# Side-chain swaps in a nanobody against a Serratia DUF1330 protein

How does one binder match a surface that mixes charged groups, hydrocarbon side chains and exposed backbone? That is the problem posed by this site on a DUF1330 domain-containing protein from Serratia, where helix, strand and loop lie side by side. Covering hydrocarbon is generally favorable, but polar groups that lose their water in the process need new partners. The binder is a nanobody (VHH) of 112 residues. All structures and binding effects described here come from computation, not from measurement.

Target sequence: MTAYVIFIREKTLDQSEMDIYAEKITSTLPNVPIQMLSAYSRLEVFEGETPEGVVLFSFPTLEDAKVWYYSEAYQSVVKHRHAGATYRGFVVEGVT

Starting nanobody: EVQLVESGGGLVQAGGSLRLSCVASGINVDEHGMAWYRQPPGNERDWVATITPQGTKYADSVKGRFTVSRDNAKNTLYLQMNSLEPEDTATYYCWDEFHLIWGQGTLVTVSS

Residues are numbered sequentially along each chain, not by an antibody scheme. In the starting model, the binder's CDR1 and CDR2 loops meet the target around A39 to R42, with binder G33 hydrogen-bonding backbone to backbone with target A39 and Y40. CDR3 reaches both a strand and a helix, and the binder's framework also lies against that helix. Each trial compares one swap with the reference, meaning the best design so far, which at first is the starting nanobody.

1. Is the Q54->Y variant worse than the reference at binding the target? Prediction: Yes, it is far worse. Binder Q54, in CDR2, hydrogen-bonds to the backbone of target S41 and rests against target R42. With tyrosine there, the nanobody cannot be placed on the target with confidence. A slim, flexible amide can approach a backbone closely, and a rigid ring probably cannot reproduce that geometry.

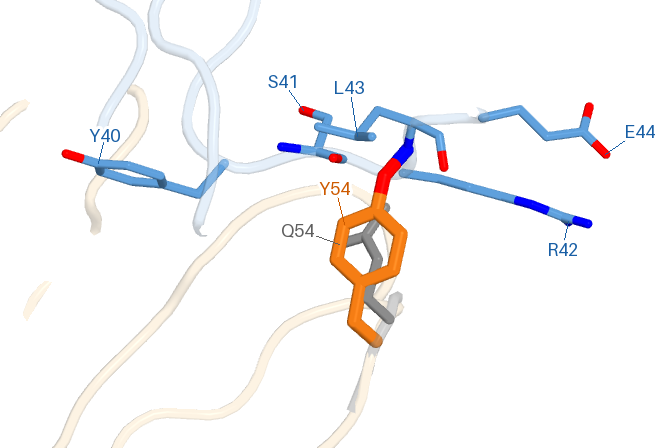
The Q54->Y swap, with the old side chain in gray, the new one in orange and target residues Y40 to E44 in blue. Throughout, dashed lines are the polar contacts of just the one model drawn; the description keeps to bonds found in a majority of the models.

2. How would you characterise the impact of P53->Y on the bound state? Prediction: The bound state is greatly destabilised. Binder P53, also in CDR2, sits against target S41 and R42, whereas the variant has no reliable docked arrangement. Proline is compact and restricts its own backbone, so tyrosine may both loosen the binder's turn and crowd the target's loop.

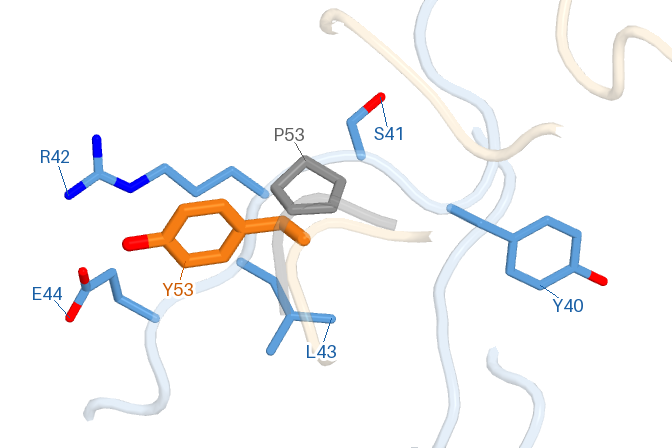
Binder position 53 in the P53->Y swap, shown with target residues Y40 to E44.

3. Which better describes the H32->A variant, a stronger binder than the reference or a weaker one? Prediction: A much weaker one. Binder H32, in CDR1, only grazes target A39, Y40 and S41, yet trimming it to a methyl group leaves the binding mode uncertain. Such light contacts do not explain the loss. The ring may instead support the loop that presents neighboring binder G33 to the target's backbone.

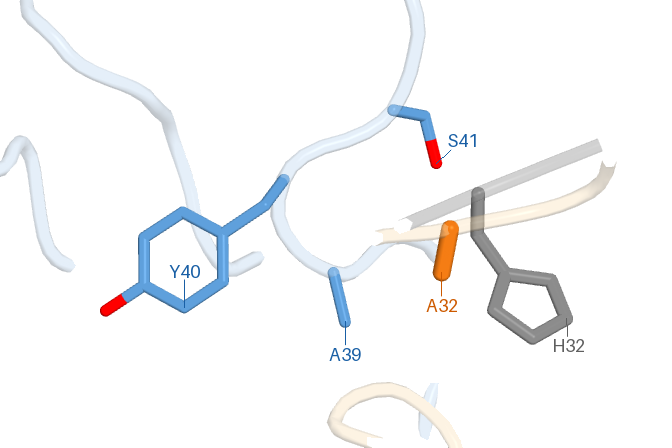
A close view of H32->A with target A39, Y40 and S41.

4. Is E31->W expected to increase the binder's affinity for the target? Prediction: No, a large decrease is expected. Binder E31, in CDR1, uses its backbone to hydrogen-bond with target S41. Tryptophan has the same backbone atoms, but no convincing complex emerges with it. One possibility is that a bulky hydrophobic ring, with no obvious partner on the target, disturbs the shape of the loop.

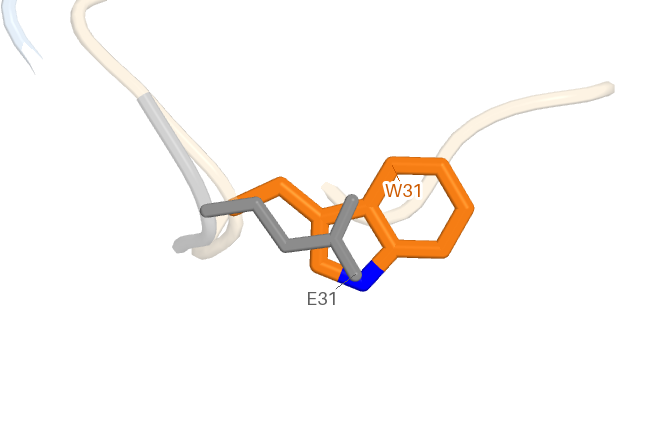
The E31->W swap, with no target residue near enough to be drawn.

5. Is there reason to worry about what L100->I does to binding? Prediction: Yes, binding should worsen sharply. Binder L100, in CDR3, nestles against target L29 and M36, and its backbone hydrogen-bonds to target T26. The isoleucine variant has no dependable placement. Both side chains are hydrophobic and equal in size, which points to shape: branching nearer the backbone may spoil the fit between helix and strand.

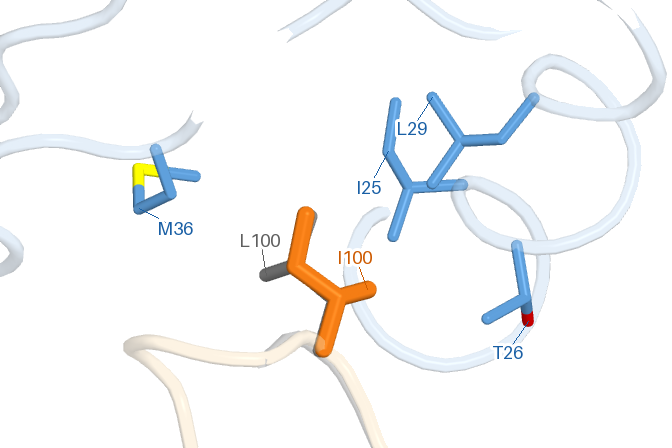
The L100->I swap alongside target I25, T26, L29 and M36.

6. What is the binding outcome of F98->W? Prediction: A large reduction. Binder F98, in CDR3, lies along the target strand, touching M36, L37, S38 and A39. With tryptophan, the model does not settle on a trustworthy complex. The side chain is still aromatic, so its larger double ring may simply exceed the room available.

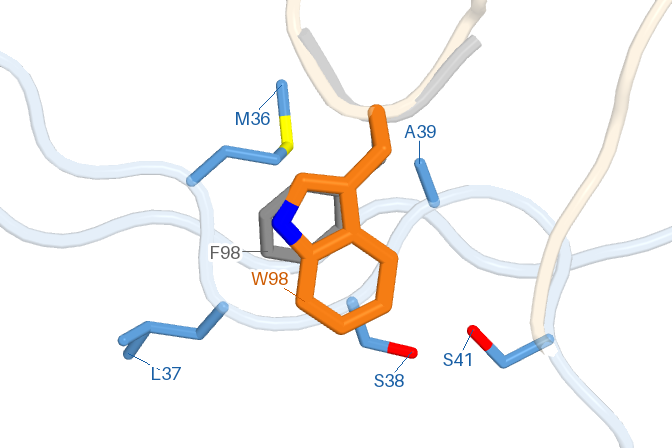
The F98->W swap with target M36 to A39 and S41.

7. Does the W95->S variant bind the target less well than the reference? Prediction: Yes, far less well. Binder W95, in CDR3, leans on I25 of the target helix, and the serine variant cannot be positioned reliably. A small hydroxyl side chain offers little to a hydrocarbon partner, and removing the broad ring probably leaves a gap.

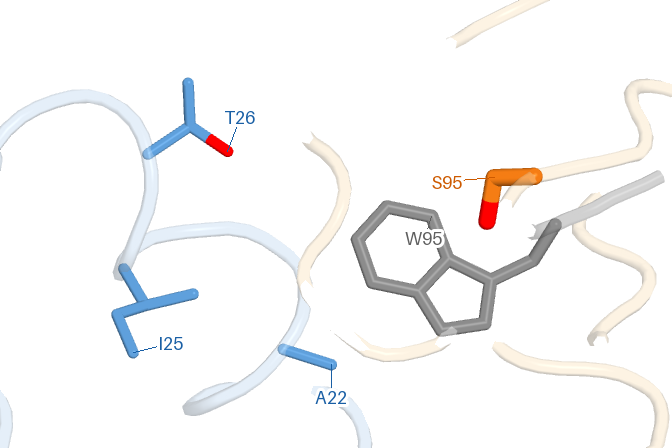
The W95->S swap beside target A22, I25 and T26.

8. What impact does P53->Q have on the bound state? Prediction: It is strongly destabilised. The binder proline's fit against target S41 and R42 gives way to an uncertain arrangement. Flexible glutamine fares badly just as bulky tyrosine does, which suggests that proline's compactness or its hold on the CDR2 backbone is what matters.

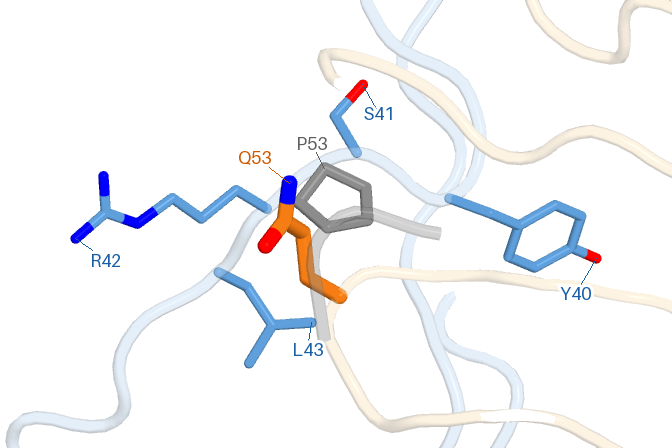
A close view of P53->Q with target Y40 to L43.

9. Is the F98->Y variant a stronger or a weaker binder than the reference? Prediction: A far weaker one. The swap adds only a hydroxyl to the binder ring that covers target M36 to A39, yet no credible binding mode remains. That group needs both space and a hydrogen-bond partner, and this spot on the strand may lack either.

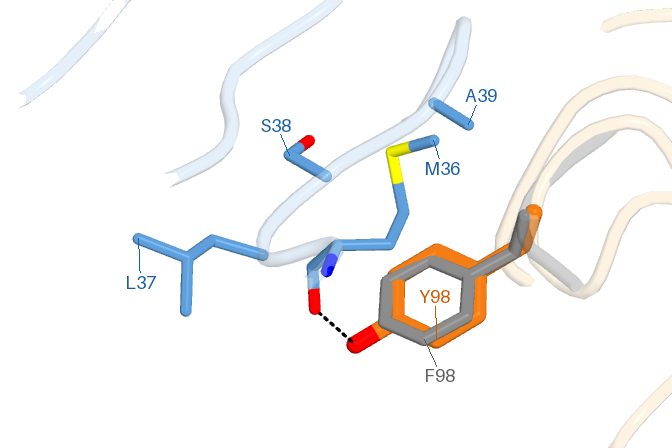
The F98->Y swap with target M36, L37, S38 and A39.

10. Should F98->Q raise affinity for the target? Prediction: No, a steep fall is expected. Glutamine puts a polar amide where the binder's phenyl ring meets the target strand, and the resulting complex is too uncertain to read contacts from. Taken with the tryptophan and tyrosine results, this suggests a need for a wholly nonpolar side chain of about phenylalanine's size.

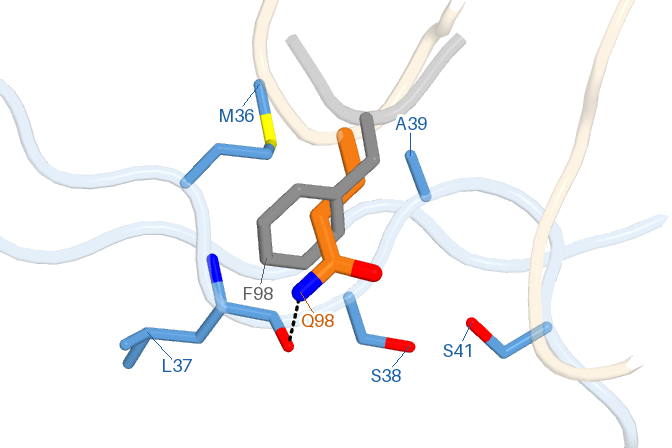
The F98->Q swap shown with target M36 to A39 and S41.

11. Should the effect of E31->N on binding be a concern? Prediction: No, it should enhance binding. Binder N31 keeps the backbone hydrogen bond to target S41, and elsewhere binder framework residue W102 gains contact with target E23. The unchanged local bond does not explain the gain, though a short polar side chain may suit CDR1 better than glutamate or tryptophan does. E31->N is carried forward into the reference.

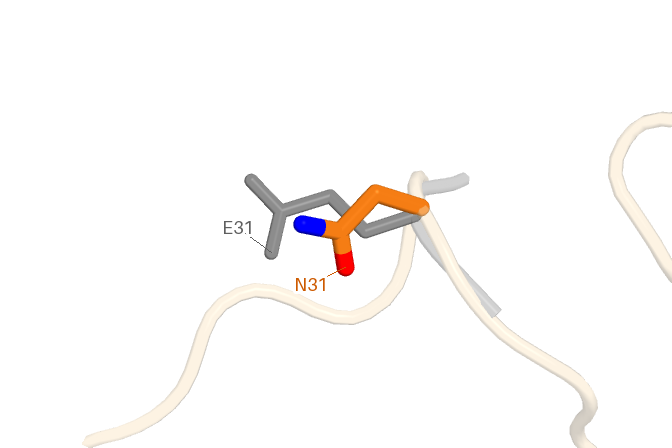
The E31->N swap, with no target residue close enough to appear.

12. What does E97->Y do to binding? Prediction: It brings an improvement. Binder position 97, in CDR3, touches target Y40 both before and after the swap, but an aromatic ring probably offers it a better packing surface than a carboxylate does. Elsewhere, binder T52 now meets target Y40 and binder W95 reaches target T26. Binder L100 loses its backbone bond to that same threonine, and binder W102 parts from target E23. The reference now carries E31->N + E97->Y.

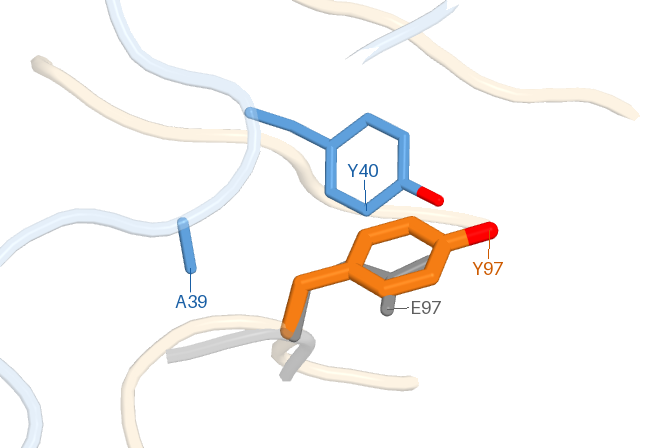
The E97->Y swap next to target A39 and Y40.

13. Is the H32->Q variant a poorer binder than the reference? Prediction: Yes, much poorer. Binder Q32 skims target A39, Y40 and S41 as lightly as histidine does. The differences appear farther away, where binder T52 leaves target Y40 and binder W95 loses target I25 and T26. As with alanine, removing the ring seems to act indirectly, perhaps by altering how the loops sit on the target.

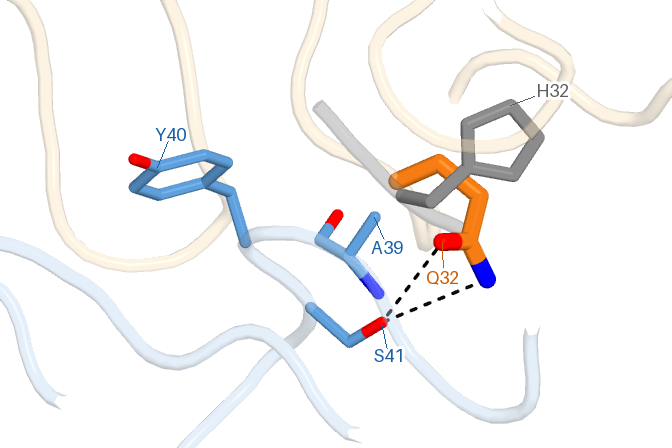
The H32->Q swap with target A39, Y40 and S41.

14. How does K57->H affect the bound state? Prediction: The bound state is severely destabilised. Binder K57, in CDR2, forms a salt bridge with E52 on a target strand, and the histidine variant has no well-defined placement. Histidine is shorter and mostly uncharged at neutral pH, so it probably lacks both the reach and the charge for that pairing.

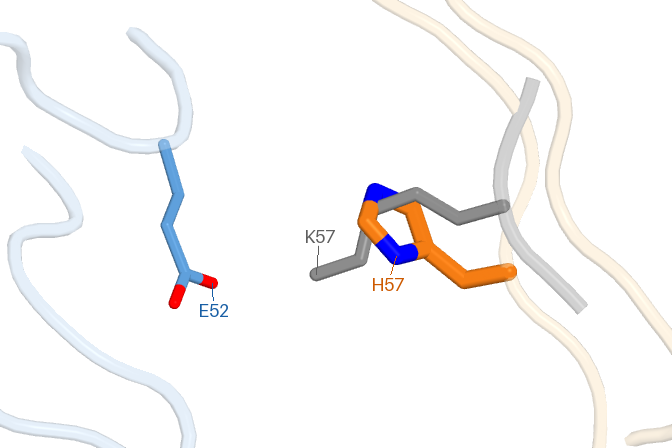
The K57->H swap and target E52.

15. Which fits the N31->D variant, stronger binding than the reference or weaker? Prediction: Stronger binding. Binder D31 makes the same backbone hydrogen bond to target S41 as asparagine, so the contacts do not account for the gain. Negative charge alone is an unlikely explanation, since the original glutamate has it too. The charge may help when it sits on a short side chain. The reference now carries E31->D + E97->Y relative to the start.

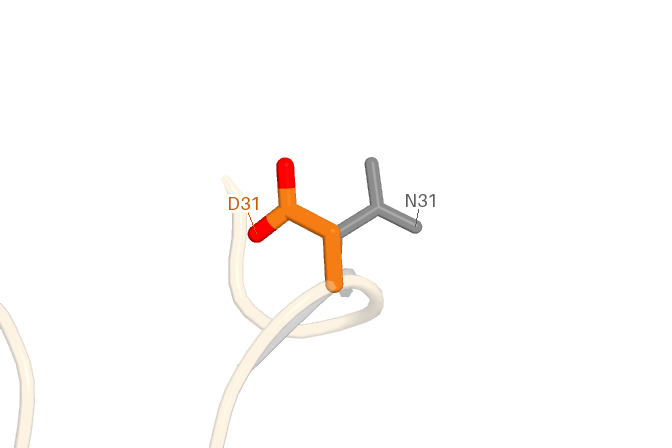
The N31->D swap, with no target residue within drawing range.

16. Is Y97->D expected to increase affinity? Prediction: No, a decrease is expected. Binder D97 still touches target Y40, but binder T52 no longer does. Tyrosine has now outperformed both acidic residues at this position, supporting the idea that the target's ring prefers a broad, uncharged neighbor. Binder Y97 stays.

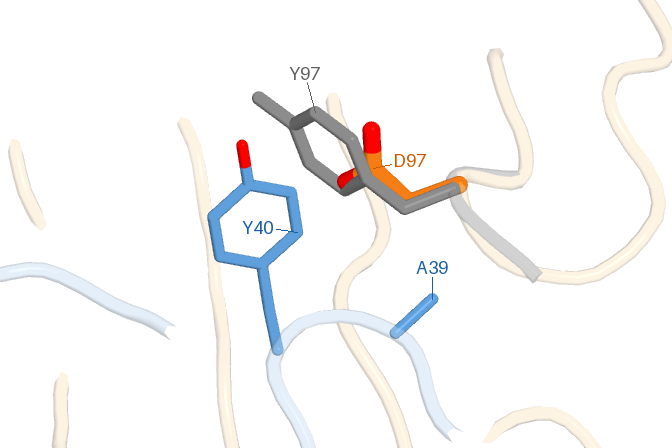
A close view of Y97->D with target A39 and Y40.

17. Is H32->Y anything to worry about for binding? Prediction: No, it seems to leave binding about the same. Binder Y32 makes only glancing contact with target A39, Y40 and S41, like histidine. Binder D31 loses its bond to target S41, and binder Q54 loses a hydrogen bond that it makes to the backbone of target L43 in the reference, with no clear net cost. Since tyrosine is tolerated where alanine and glutamine are not, a flat ring may be the feature that supports this loop. The reference keeps H32.

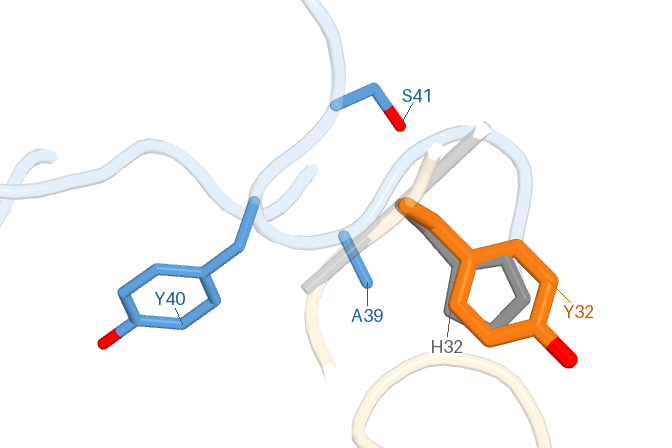
The H32->Y swap beside target A39, Y40 and S41.

18. What is the outcome of K57->Y for binding? Prediction: A major reduction. The swap removes the binder's positive charge opposite target E52, and the variant's position on the target becomes doubtful. Tyrosine could in principle hydrogen-bond to a carboxylate, but this result and the histidine one both suggest that a neutral ring cannot stand in for the salt bridge.

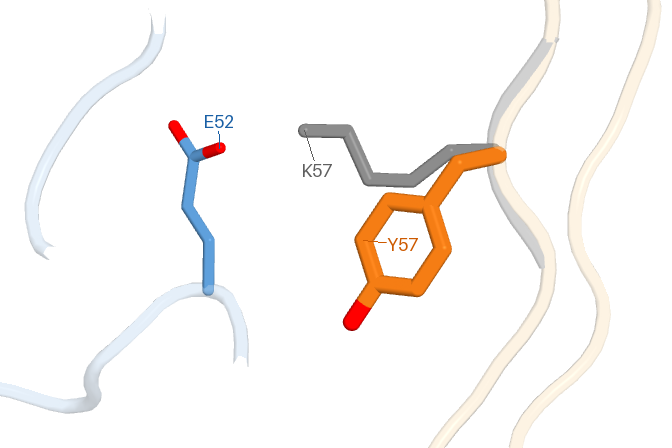
The K57->Y swap with target E52, the variant superimposed on the earlier design's pose.

19. Does the T52->L variant bind worse than the reference? Prediction: Yes, far worse. Binder position 52, in CDR2, stays in contact with target Y40, and binder H32 gains contact with target S41. However, binder Q54 loses its hydrogen bonds to the backbone of target S41 and L43, along with its packing against target R42. The larger leucine, which also lacks threonine's hydroxyl, probably shifts the tip of CDR2 away from the target loop. The reference keeps T52.

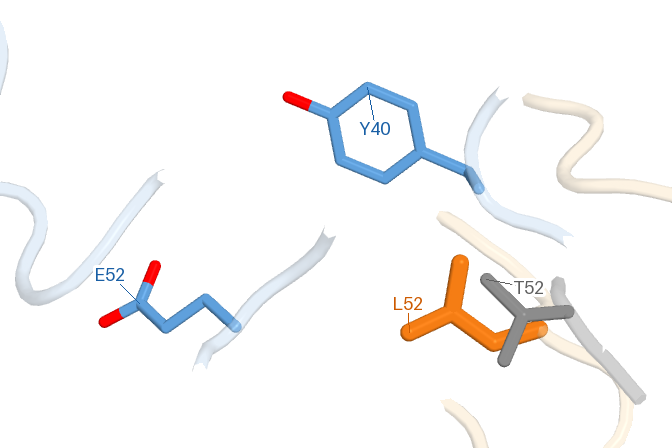
The T52->L swap with target Y40 and E52.

Which design is best overall? It is the one from trial 15, carrying E31->D + E97->Y. It is predicted to bind far better than the starting nanobody, although confidence in its modelled interface is only moderate.

Final nanobody: EVQLVESGGGLVQAGGSLRLSCVASGINVDDHGMAWYRQPPGNERDWVATITPQGTKYADSVKGRFTVSRDNAKNTLYLQMNSLEPEDTATYYCWDYFHLIWGQGTLVTVSS

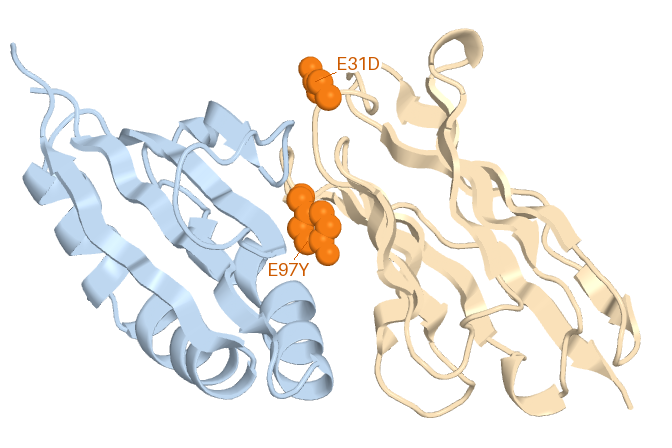
The whole final complex, with the target in pale blue, the binder in pale orange and the side chains that differ from the start as orange spheres.

What does this target want from a binder? Along the target's helix and strand, the predictions favor closely fitted hydrophobic side chains in CDR3: binder W95 against target I25 and T26, binder F98 along target M36 to A39, and binder L100 against target L29 and M36. Beside target Y40, they favor tyrosine over an acid at binder position 97, with a small threonine at binder position 52.

At the target loop, the favored design pairs with exposed backbone through binder G33 and the amide of binder Q54, with binder P53 probably holding the turn. In CDR1, the predictions prefer a short polar residue at 31, aspartate being the best tried, and a histidine or tyrosine ring at 32. They also favor a long, positive side chain at binder position 57, opposite target E52. Binder G33 and the framework contacts, including the salt bridge from binder R45 to target E23, are not tested by any swap.

The predictions argue against adding bulk at binder positions 31, 52, 53 and 54, removing the rings at 32 and 95, or giving up the charge at 57. They also warn against trusting chemical similarity in the hydrophobic patch, where even F98->Y and L100->I carry a large predicted cost.